The target is orotidine 5'-phosphate decarboxylase from Candidatus Nealsonbacteria.

Target sequence: MAGASKVVAKMGVKMFNVHASAGRKAVEAAVANKGASLVLGVTVLTSIDEAECISIFGDKPGVKVLQFSRMLAEVGADGIICSPQELKLLGGQIELDNLLKVTPGVRPEWAAVGDQKRVMTPAEAIKAGADYLVIGRPITKPPAEIGTPIDAAKKIAEEIGMVLG

Starting nanobody, numbered sequentially along the chain: QVQLVETGGGLVQPGGSLKLSCAASGSIDDLYFMGWYRQAPGKQRELVATMLLGSPNISEDSVKGRFTISRDNAKNTVYLQMNSLKPEDTAVYYCNAADLDDIDRSYWGQGTQVTVSS

Predicted structure:
Amino acid sequence: MAGASKVVAKMGVKMFNVHASAGRKAVEAAVANKGASLVLGVTVLTSIDEAECISIFGDKPGVKVLQFSRMLAEVGADGIICSPQELKLLGGQIELDNLLKVTPGVRPEWAAVGDQKRVMTPAEAIKAGADYLVIGRPITKPPAEIGTPIDAAKKIAEEIGMVLG
Amino acid sequence: QVQLVETGGGLVQPGGSLKLSCAASGSIDDLYFMGWYRQAPGKQRELVATMLLGSPNISEDSVKGRFTISRDNAKNTVYLQMNSLKPEDTAVYYCNAADLDDIDRSYWGQGTQVTVSS
């Protein structure tokens, strides 16, 4: 089953994140010491703008996300926590296909947000390569016409099922 | 719209401790991450620690072993425990968060001053 905001917890596997900017050696150490846990990499936080990313990391966010993602794959991280925009950026990079992609920032169309215009739907995220979705308020505080949180989770699961075939 | 309010800064002697708080106006379960940045005069803002999808991480090597990030969901608050403080820890500390369902929407507090001086 896919789609709910707690899908990762349902795997029964502990997950840890590591910032790729800590360097290859730090990620290698995390992977070596992970035991039964999954190591998820974090590339460039969304709070870091382009000017800051260039100043700190030496290049634009898109370039650094790709570089960090490739390093994470090379050293054997299990996955990355990536935004909907990063899914699109990483799509078509076959060397990254084996990284699990855990994606927040996803909303079904029925959980409309007034001024929010760059929302990827659950179906779109799965088509773009997400393996797991993290979904908050659309499930926990659904519109009245959708029903309970369980009803919301079922509608999201149905949407995802239509894309998976 | 989420508001973030930092408290707990102040003047402390080298070797001392401070605990910073960042209280969110809404549920922190609705946030992708909450984190602490710091900015010393004349320097770039740097990431210190994050609580991202429930997982703590200390991002700055110079504070590993001295700083701990934690949360209290009932109070919608994230904490930065700072021990063994050094003069180089002097900075304005900012709380930052991003919305879980709209991750391009981020929030910043006004900052709290930490001064480590004899």

Every structure and binding change here is a computer prediction rather than a measurement.

Q: True or false: D30->N in CDR1, together with D104->P in CDR3, would cost the binder some of its predicted binding.

A: True, and the predicted loss is large. The binder's D30 forms salt bridges with target R137 and K141, while D104 only grazes target Q85. The variant cannot be placed reliably on the target. Asparagine gives up the charge and proline restricts the backbone, so either could be responsible.

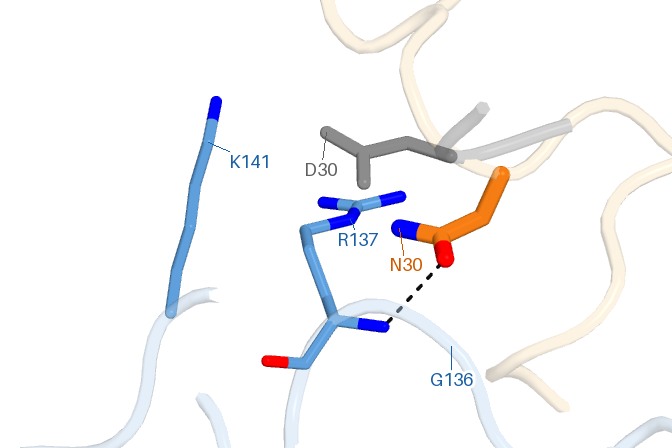
D30->N near target G136, R137 and K141, with the old side chain in gray, the new one in orange and target residues in blue. These views use one predicted model apiece and draw its polar contacts as dashes; a bond that most other predictions lack is treated as absent in the text.

Q: What is the predicted consequence of N96->H in the binder's CDR3?

A: Reduced binding. Histidine keeps the hydrogen bond that N96 makes to target S47, but the one between the binder's framework Q44 and target S55 disappears. The bulkier ring may nudge the binder enough to disturb that contact.

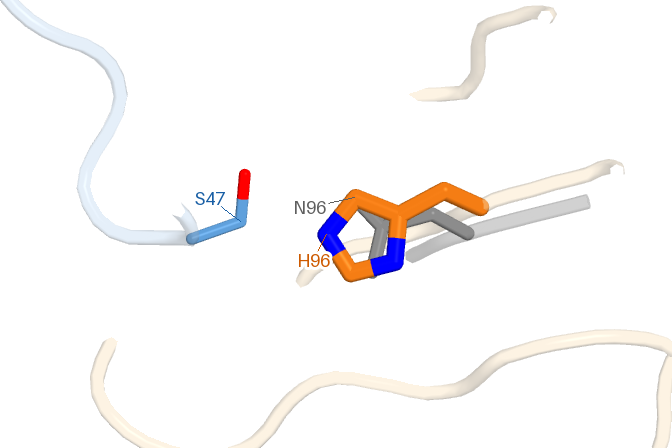
N96->H beside target S47.

Q: Does N57->I in CDR2 hurt the binder's predicted binding?

A: No, it is essentially unchanged, and the incumbent, the best design so far, stays. N57 rests against target H19. Isoleucine touches both H19 and N17 on that target strand, and the binder's S59 picks up a hydrogen bond to H19. A hydrophobic side chain seems tolerated here, though the extra contacts bring no clear benefit.

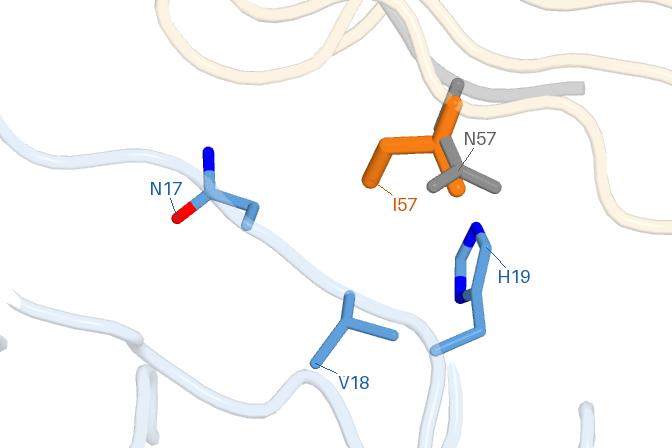
N57->I alongside target N17, V18 and H19.

Q: True or false: S59->D in CDR2 would weaken the modelled binding.

A: True, by a wide margin. Serine and aspartate both merely brush target H19, so the local contacts explain little. Over in CDR3, the binder's I103 loses its backbone hydrogen bond to target T46, which hints that the added charge affects how the whole binder sits.

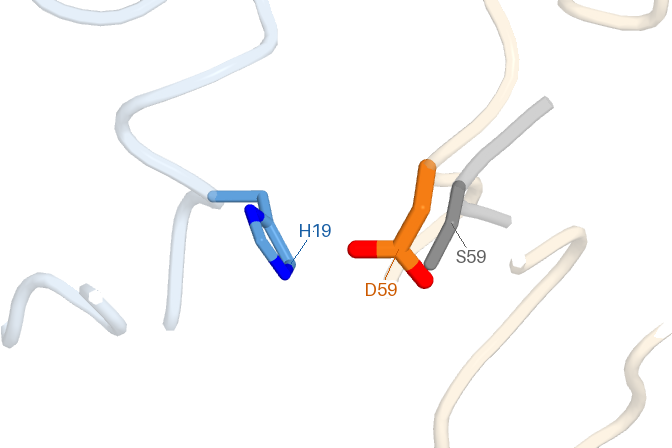
S59->D near target H19.

Q: How would you summarise the predicted effect of Y32->D in CDR1?

A: Greatly reduced binding. The binder's Y32 lies against target I81 and P104, both nonpolar, and with aspartate the model finds no convincing way to dock the binder. The likely problem is that a broad aromatic surface gives way to a short, charged group that prefers water.

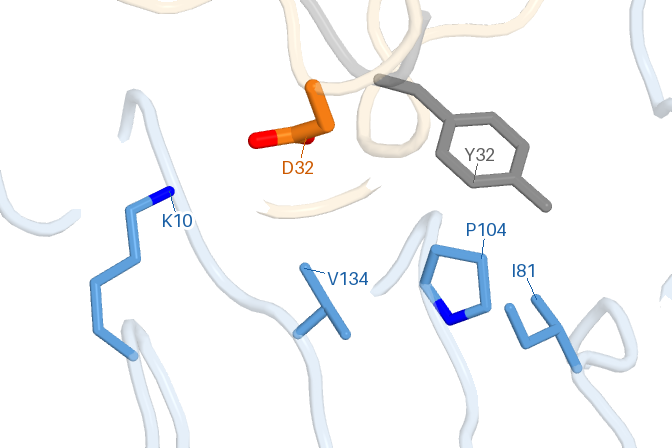
Y32->D with target K10, I81, P104 and V134.

Q: Do D104->K and R105->E, both in CDR3, hurt the binder's predicted binding?

A: No, they help, and this variant becomes the incumbent with both edits carried forward. K104 skims target Q85 just as the aspartate did. The salt bridge from the binder's R105 to target D115 is gone, and E105 finds no lasting partner. Meanwhile, the binder's S55 settles against target N17.

These contacts do not readily explain the gain, and neither charge reversal can take the credit alone. The D115 salt bridge does appear dispensable.

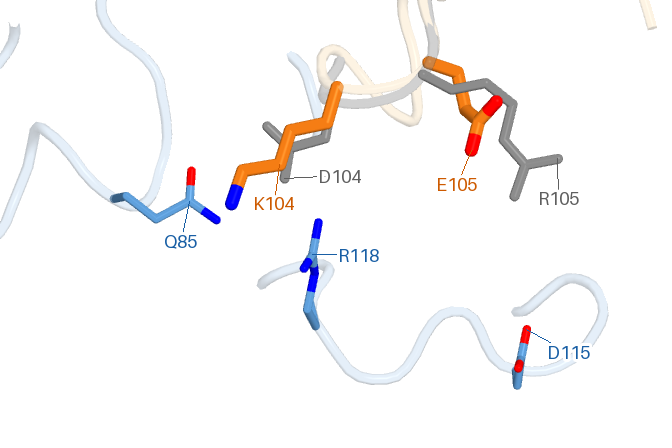
D104->K and R105->E with target Q85, D115 and R118.

Q: True or false: D30->L in CDR1 plus N96->P in CDR3 would lower the predicted binding.

A: True, sharply, and the variant has no dependable docked position. In the incumbent, D30 lies against target R137, hydrogen bonds to it through backbone and pairs with the charge of target K141. N96 hydrogen bonds to target S47. Leucine cannot form a salt bridge and proline has no polar side chain, so the damage could come from either site or both.

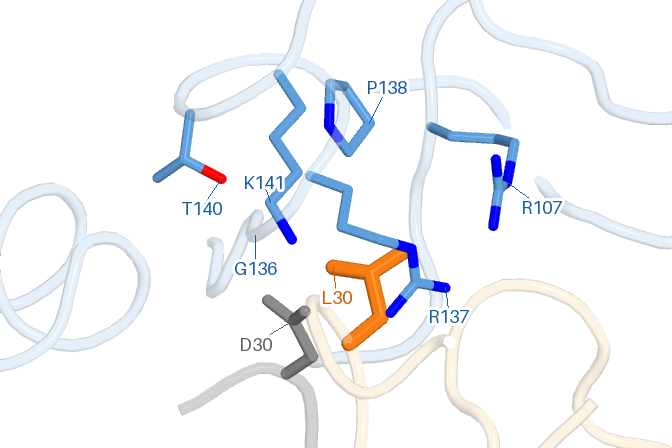
D30->L near target R107, R137 and K141, with the variant overlaid on the incumbent's pose.

Q: What does D102->N in CDR3 mean for the predicted binding?

A: A large reduction, with the binder's placement left uncertain. D102 makes only glancing contact with target G105, R107, Q116 and V119, which hardly accounts for so big an effect. Since asparagine is nearly the same size, the charge is the natural suspect. It may attract target R107 from a distance or help shape the binder's loop.

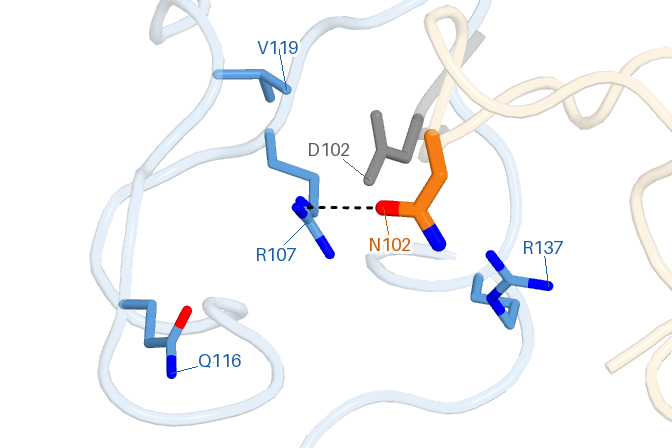
D102->N among target R107, Q116, V119 and R137.

Q: Does combining D30->Q in CDR1 with D99->W in CDR3 hurt the modelled binding?

A: Yes, badly, and no reliable complex emerges. The binder's D99 forms a salt bridge with target R137, while D30 contacts that same arginine and pairs with target K141. Removing both acids probably leaves this positive patch poorly matched, and the tryptophan may also crowd it. The two effects cannot be separated here.

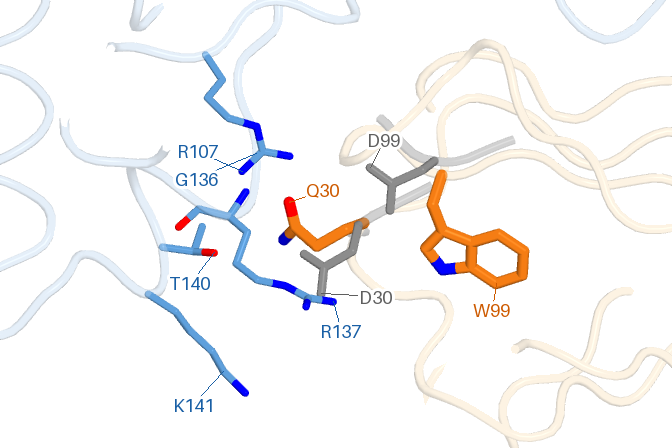
D30->Q and D99->W with target R107, R137 and K141.

Q: True or false: F33->R in CDR1 would cost the binder some of its computed binding.

A: True, a great deal of it. The binder's F33 presses against L45 and S47 in a target loop, whereas the arginine variant cannot be positioned with any certainty. A flat, nonpolar ring suits a leucine neighbour, and burying a flexible, charged side chain there is probably costly.

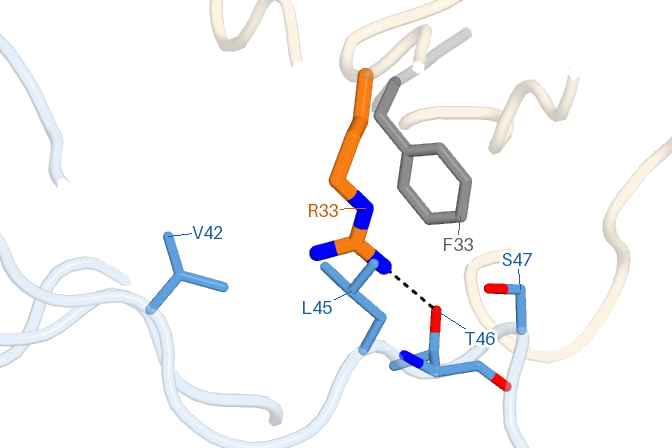
F33->R beside target V42, L45, T46 and S47.

Q: What is the expected binding consequence of N57->D in CDR2?

A: Much weaker binding. In the current incumbent, N57 hydrogen bonds to the side chain and backbone of target N17 and leans on H19. Aspartate instead touches target V18 and H19 and bonds to the H19 backbone. The binder shifts, making some new contacts, but its D30 loses the packing and backbone bond with target R137, and its Y32 leaves target I81.

Isoleucine was tolerated here in the starting design, so the added negative charge is a likelier cause than the missing amide.

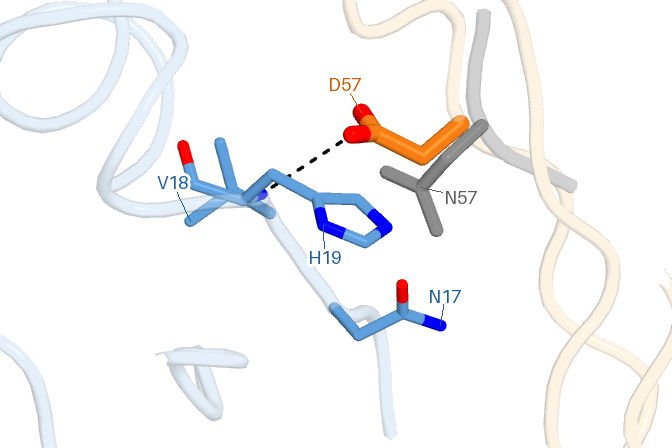
N57->D alongside target N17, V18 and H19.

Q: Do T50->F in CDR2 and K104->N in CDR3 hurt the predicted binding?

A: Yes, severely. The binder's T50 sits against target H19 and hydrogen bonds to it. Phenylalanine spreads across target V18, H19 and V42 but cannot make that bond, and N104 gives up the lysine's faint contact with target Q85. New contacts form elsewhere, yet the binder loses the D30 backbone bond to target R137, the Y37 bond to target S47 and the Y32 contact with target I81. The large ring may be prying the interface out of place, although the edit at 104 could contribute.

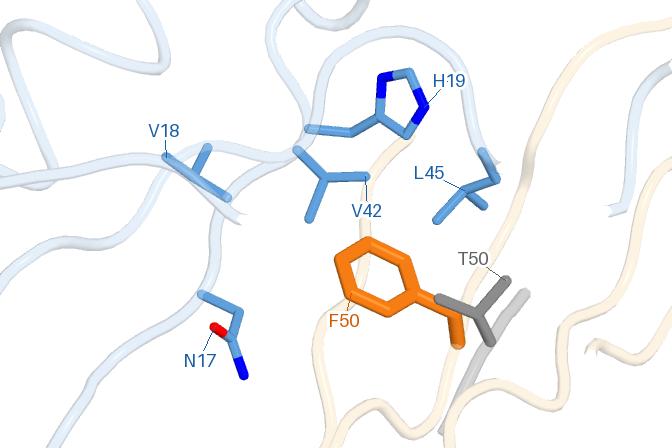
T50->F with target N17, V18, H19, V42 and L45.

Q: True or false: L52->W with S55->Q, both in the binder's CDR2, would reduce the modelled binding.

A: True, heavily, and the model cannot settle on a bound arrangement. The binder's L52 touches target V42 and makes a backbone hydrogen bond to target N17, while its S55 bonds to both the side chain and backbone of N17. Each replacement is larger, so crowding against this target strand is plausible, though neither edit is isolated.

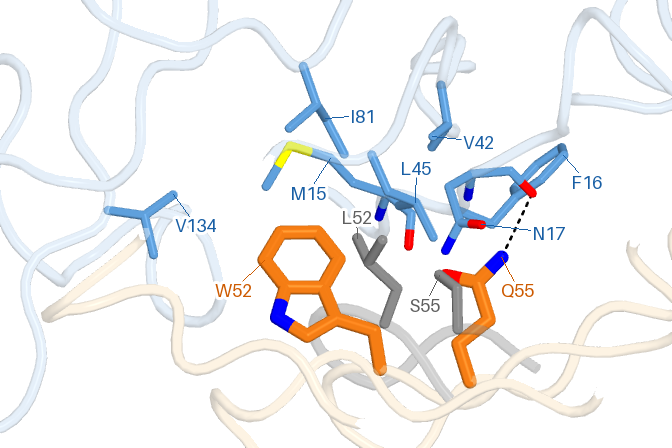
L52->W and S55->Q with target F16, N17, V42 and I81.

Q: How does S55->T in the binder's CDR2 change the predicted binding?

A: It enhances binding, and the edit is carried into a new incumbent. Threonine keeps serine's hydrogen bonds to the side chain and backbone of target N17 and extends the packing to target F16. Elsewhere, the binder's Y37 draws against target S47, while its L53 loses contact with target I81. The gain plausibly comes from adding a methyl group while leaving the hydroxyl in place.

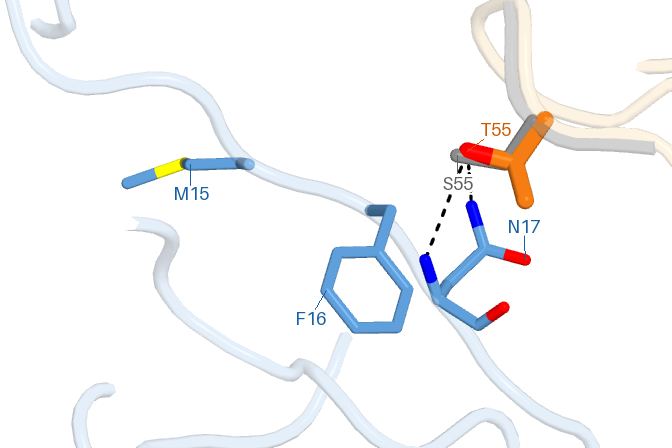
The binder's S55->T beside target M15, F16 and N17.

Q: Does D101->Y in CDR3 hurt the binder's computed binding?

A: Yes, greatly, leaving no trustworthy docked structure. The binder's D101 nestles among target R107, G136, R137 and P138. It hydrogen bonds to the backbone of G136 and R137 and forms a salt bridge with R137. Exposed backbone NH groups next to an arginine make a classic site for a small anion, and a bulky, neutral tyrosine is unlikely to fill that role.

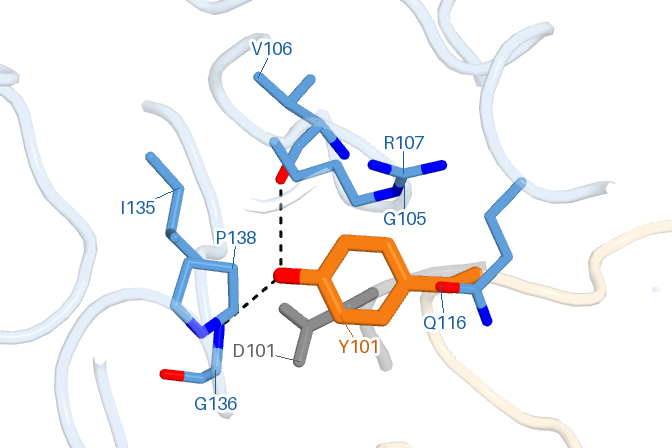
D101->Y among target G105, R107, G136 and P138.

Q: True or false: T55->V in the binder's CDR2 would cost it some predicted binding.

A: True, and the drop is steep. Valine has nearly the same shape as threonine and still touches target F16 and N17, but the hydrogen bonds to N17 vanish. The binder's Y37 also loses its packing against target S47. Gains elsewhere, including a salt bridge from binder D30 to target R137, do not compensate. This points strongly to the hydroxyl as the essential group at 55.

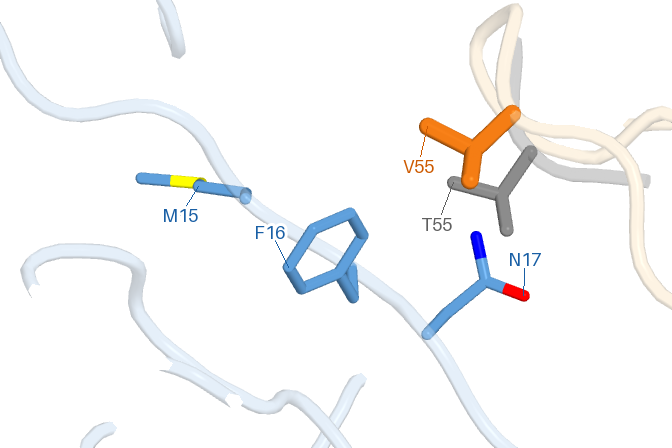
T55->V beside target M15, F16 and N17.

Q: What is the predicted consequence of T55->Y in CDR2 together with L100->M in CDR3?

A: Far weaker binding. Tyrosine lies against target M15 and has a backbone hydrogen bond with N17, but loses threonine's close side-chain bonding and its contact with F16. M100 keeps leucine's backbone bond to target G105 and its contact with V134, and also reaches I135 and G136. Despite some new polar contacts, the binder's Y32 leaves target I81 and its Y37 lets go of target S47. Tyrosine probably holds its hydroxyl too far out to replace threonine's, though methionine may share the blame.

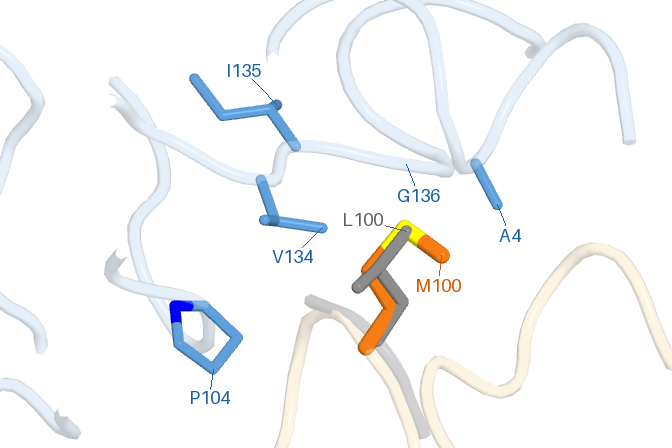
L100->M with target P104, V134, I135 and G136.

The best design overall carries S55->T, D104->K and R105->E. It is predicted to bind far better than the starting nanobody, and its interface is modelled with confidence.

Final sequence: QVQLVETGGGLVQPGGSLKLSCAASGSIDDLYFMGWYRQAPGKQRELVATMLLGTPNISEDSVKGRFTISRDNAKNTVYLQMNSLKPEDTAVYYCNAADLDDIKESYWGQGTQVTVSS

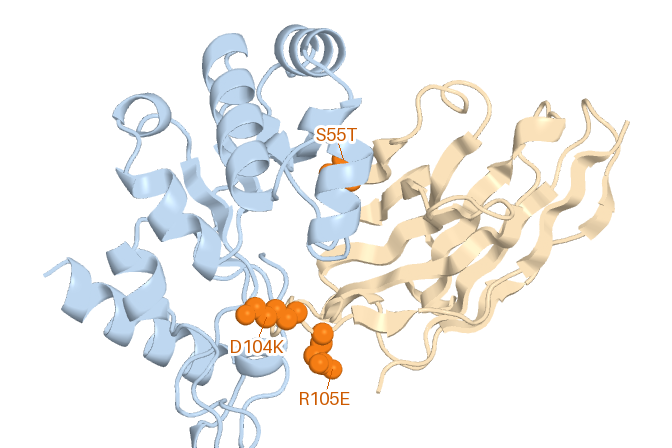
The final complex, with the target in pale blue, the binder in pale orange and the side chains that differ from the start as orange spheres.

The predictions favor a binder that meets the target's positive patch around R107, R137 and K141 with small acidic side chains. Binder D101 and D102 each fare poorly when replaced alone. D30 and D99 also look worth keeping, though they were changed only alongside other residues.

Along the target strand from F16 to H19, the preference is for compact, uncharged residues. Threonine is the best residue tried at binder position 55, apparently because it combines packing with a well-placed hydroxyl. Binder T50, L52 and N57 complete that contact, with isoleucine tolerated at 57 in the starting design.

Nonpolar target surfaces are best served by the binder's aromatic rings, with Y32 against target I81 and P104, and F33 against target L45. Binder L100 and I103 add packing and backbone hydrogen bonds around target G105 and T46, while binder Y37 and N96 hold target S47. At binder positions 104 and 105, lysine and glutamate are favored as a pair, for reasons the contacts leave unclear.

The predictions argue against charges in place of those aromatic rings, aspartate at binder positions 57 or 59, losing the hydroxyl at 55, and bulky replacements at the snug polar sites.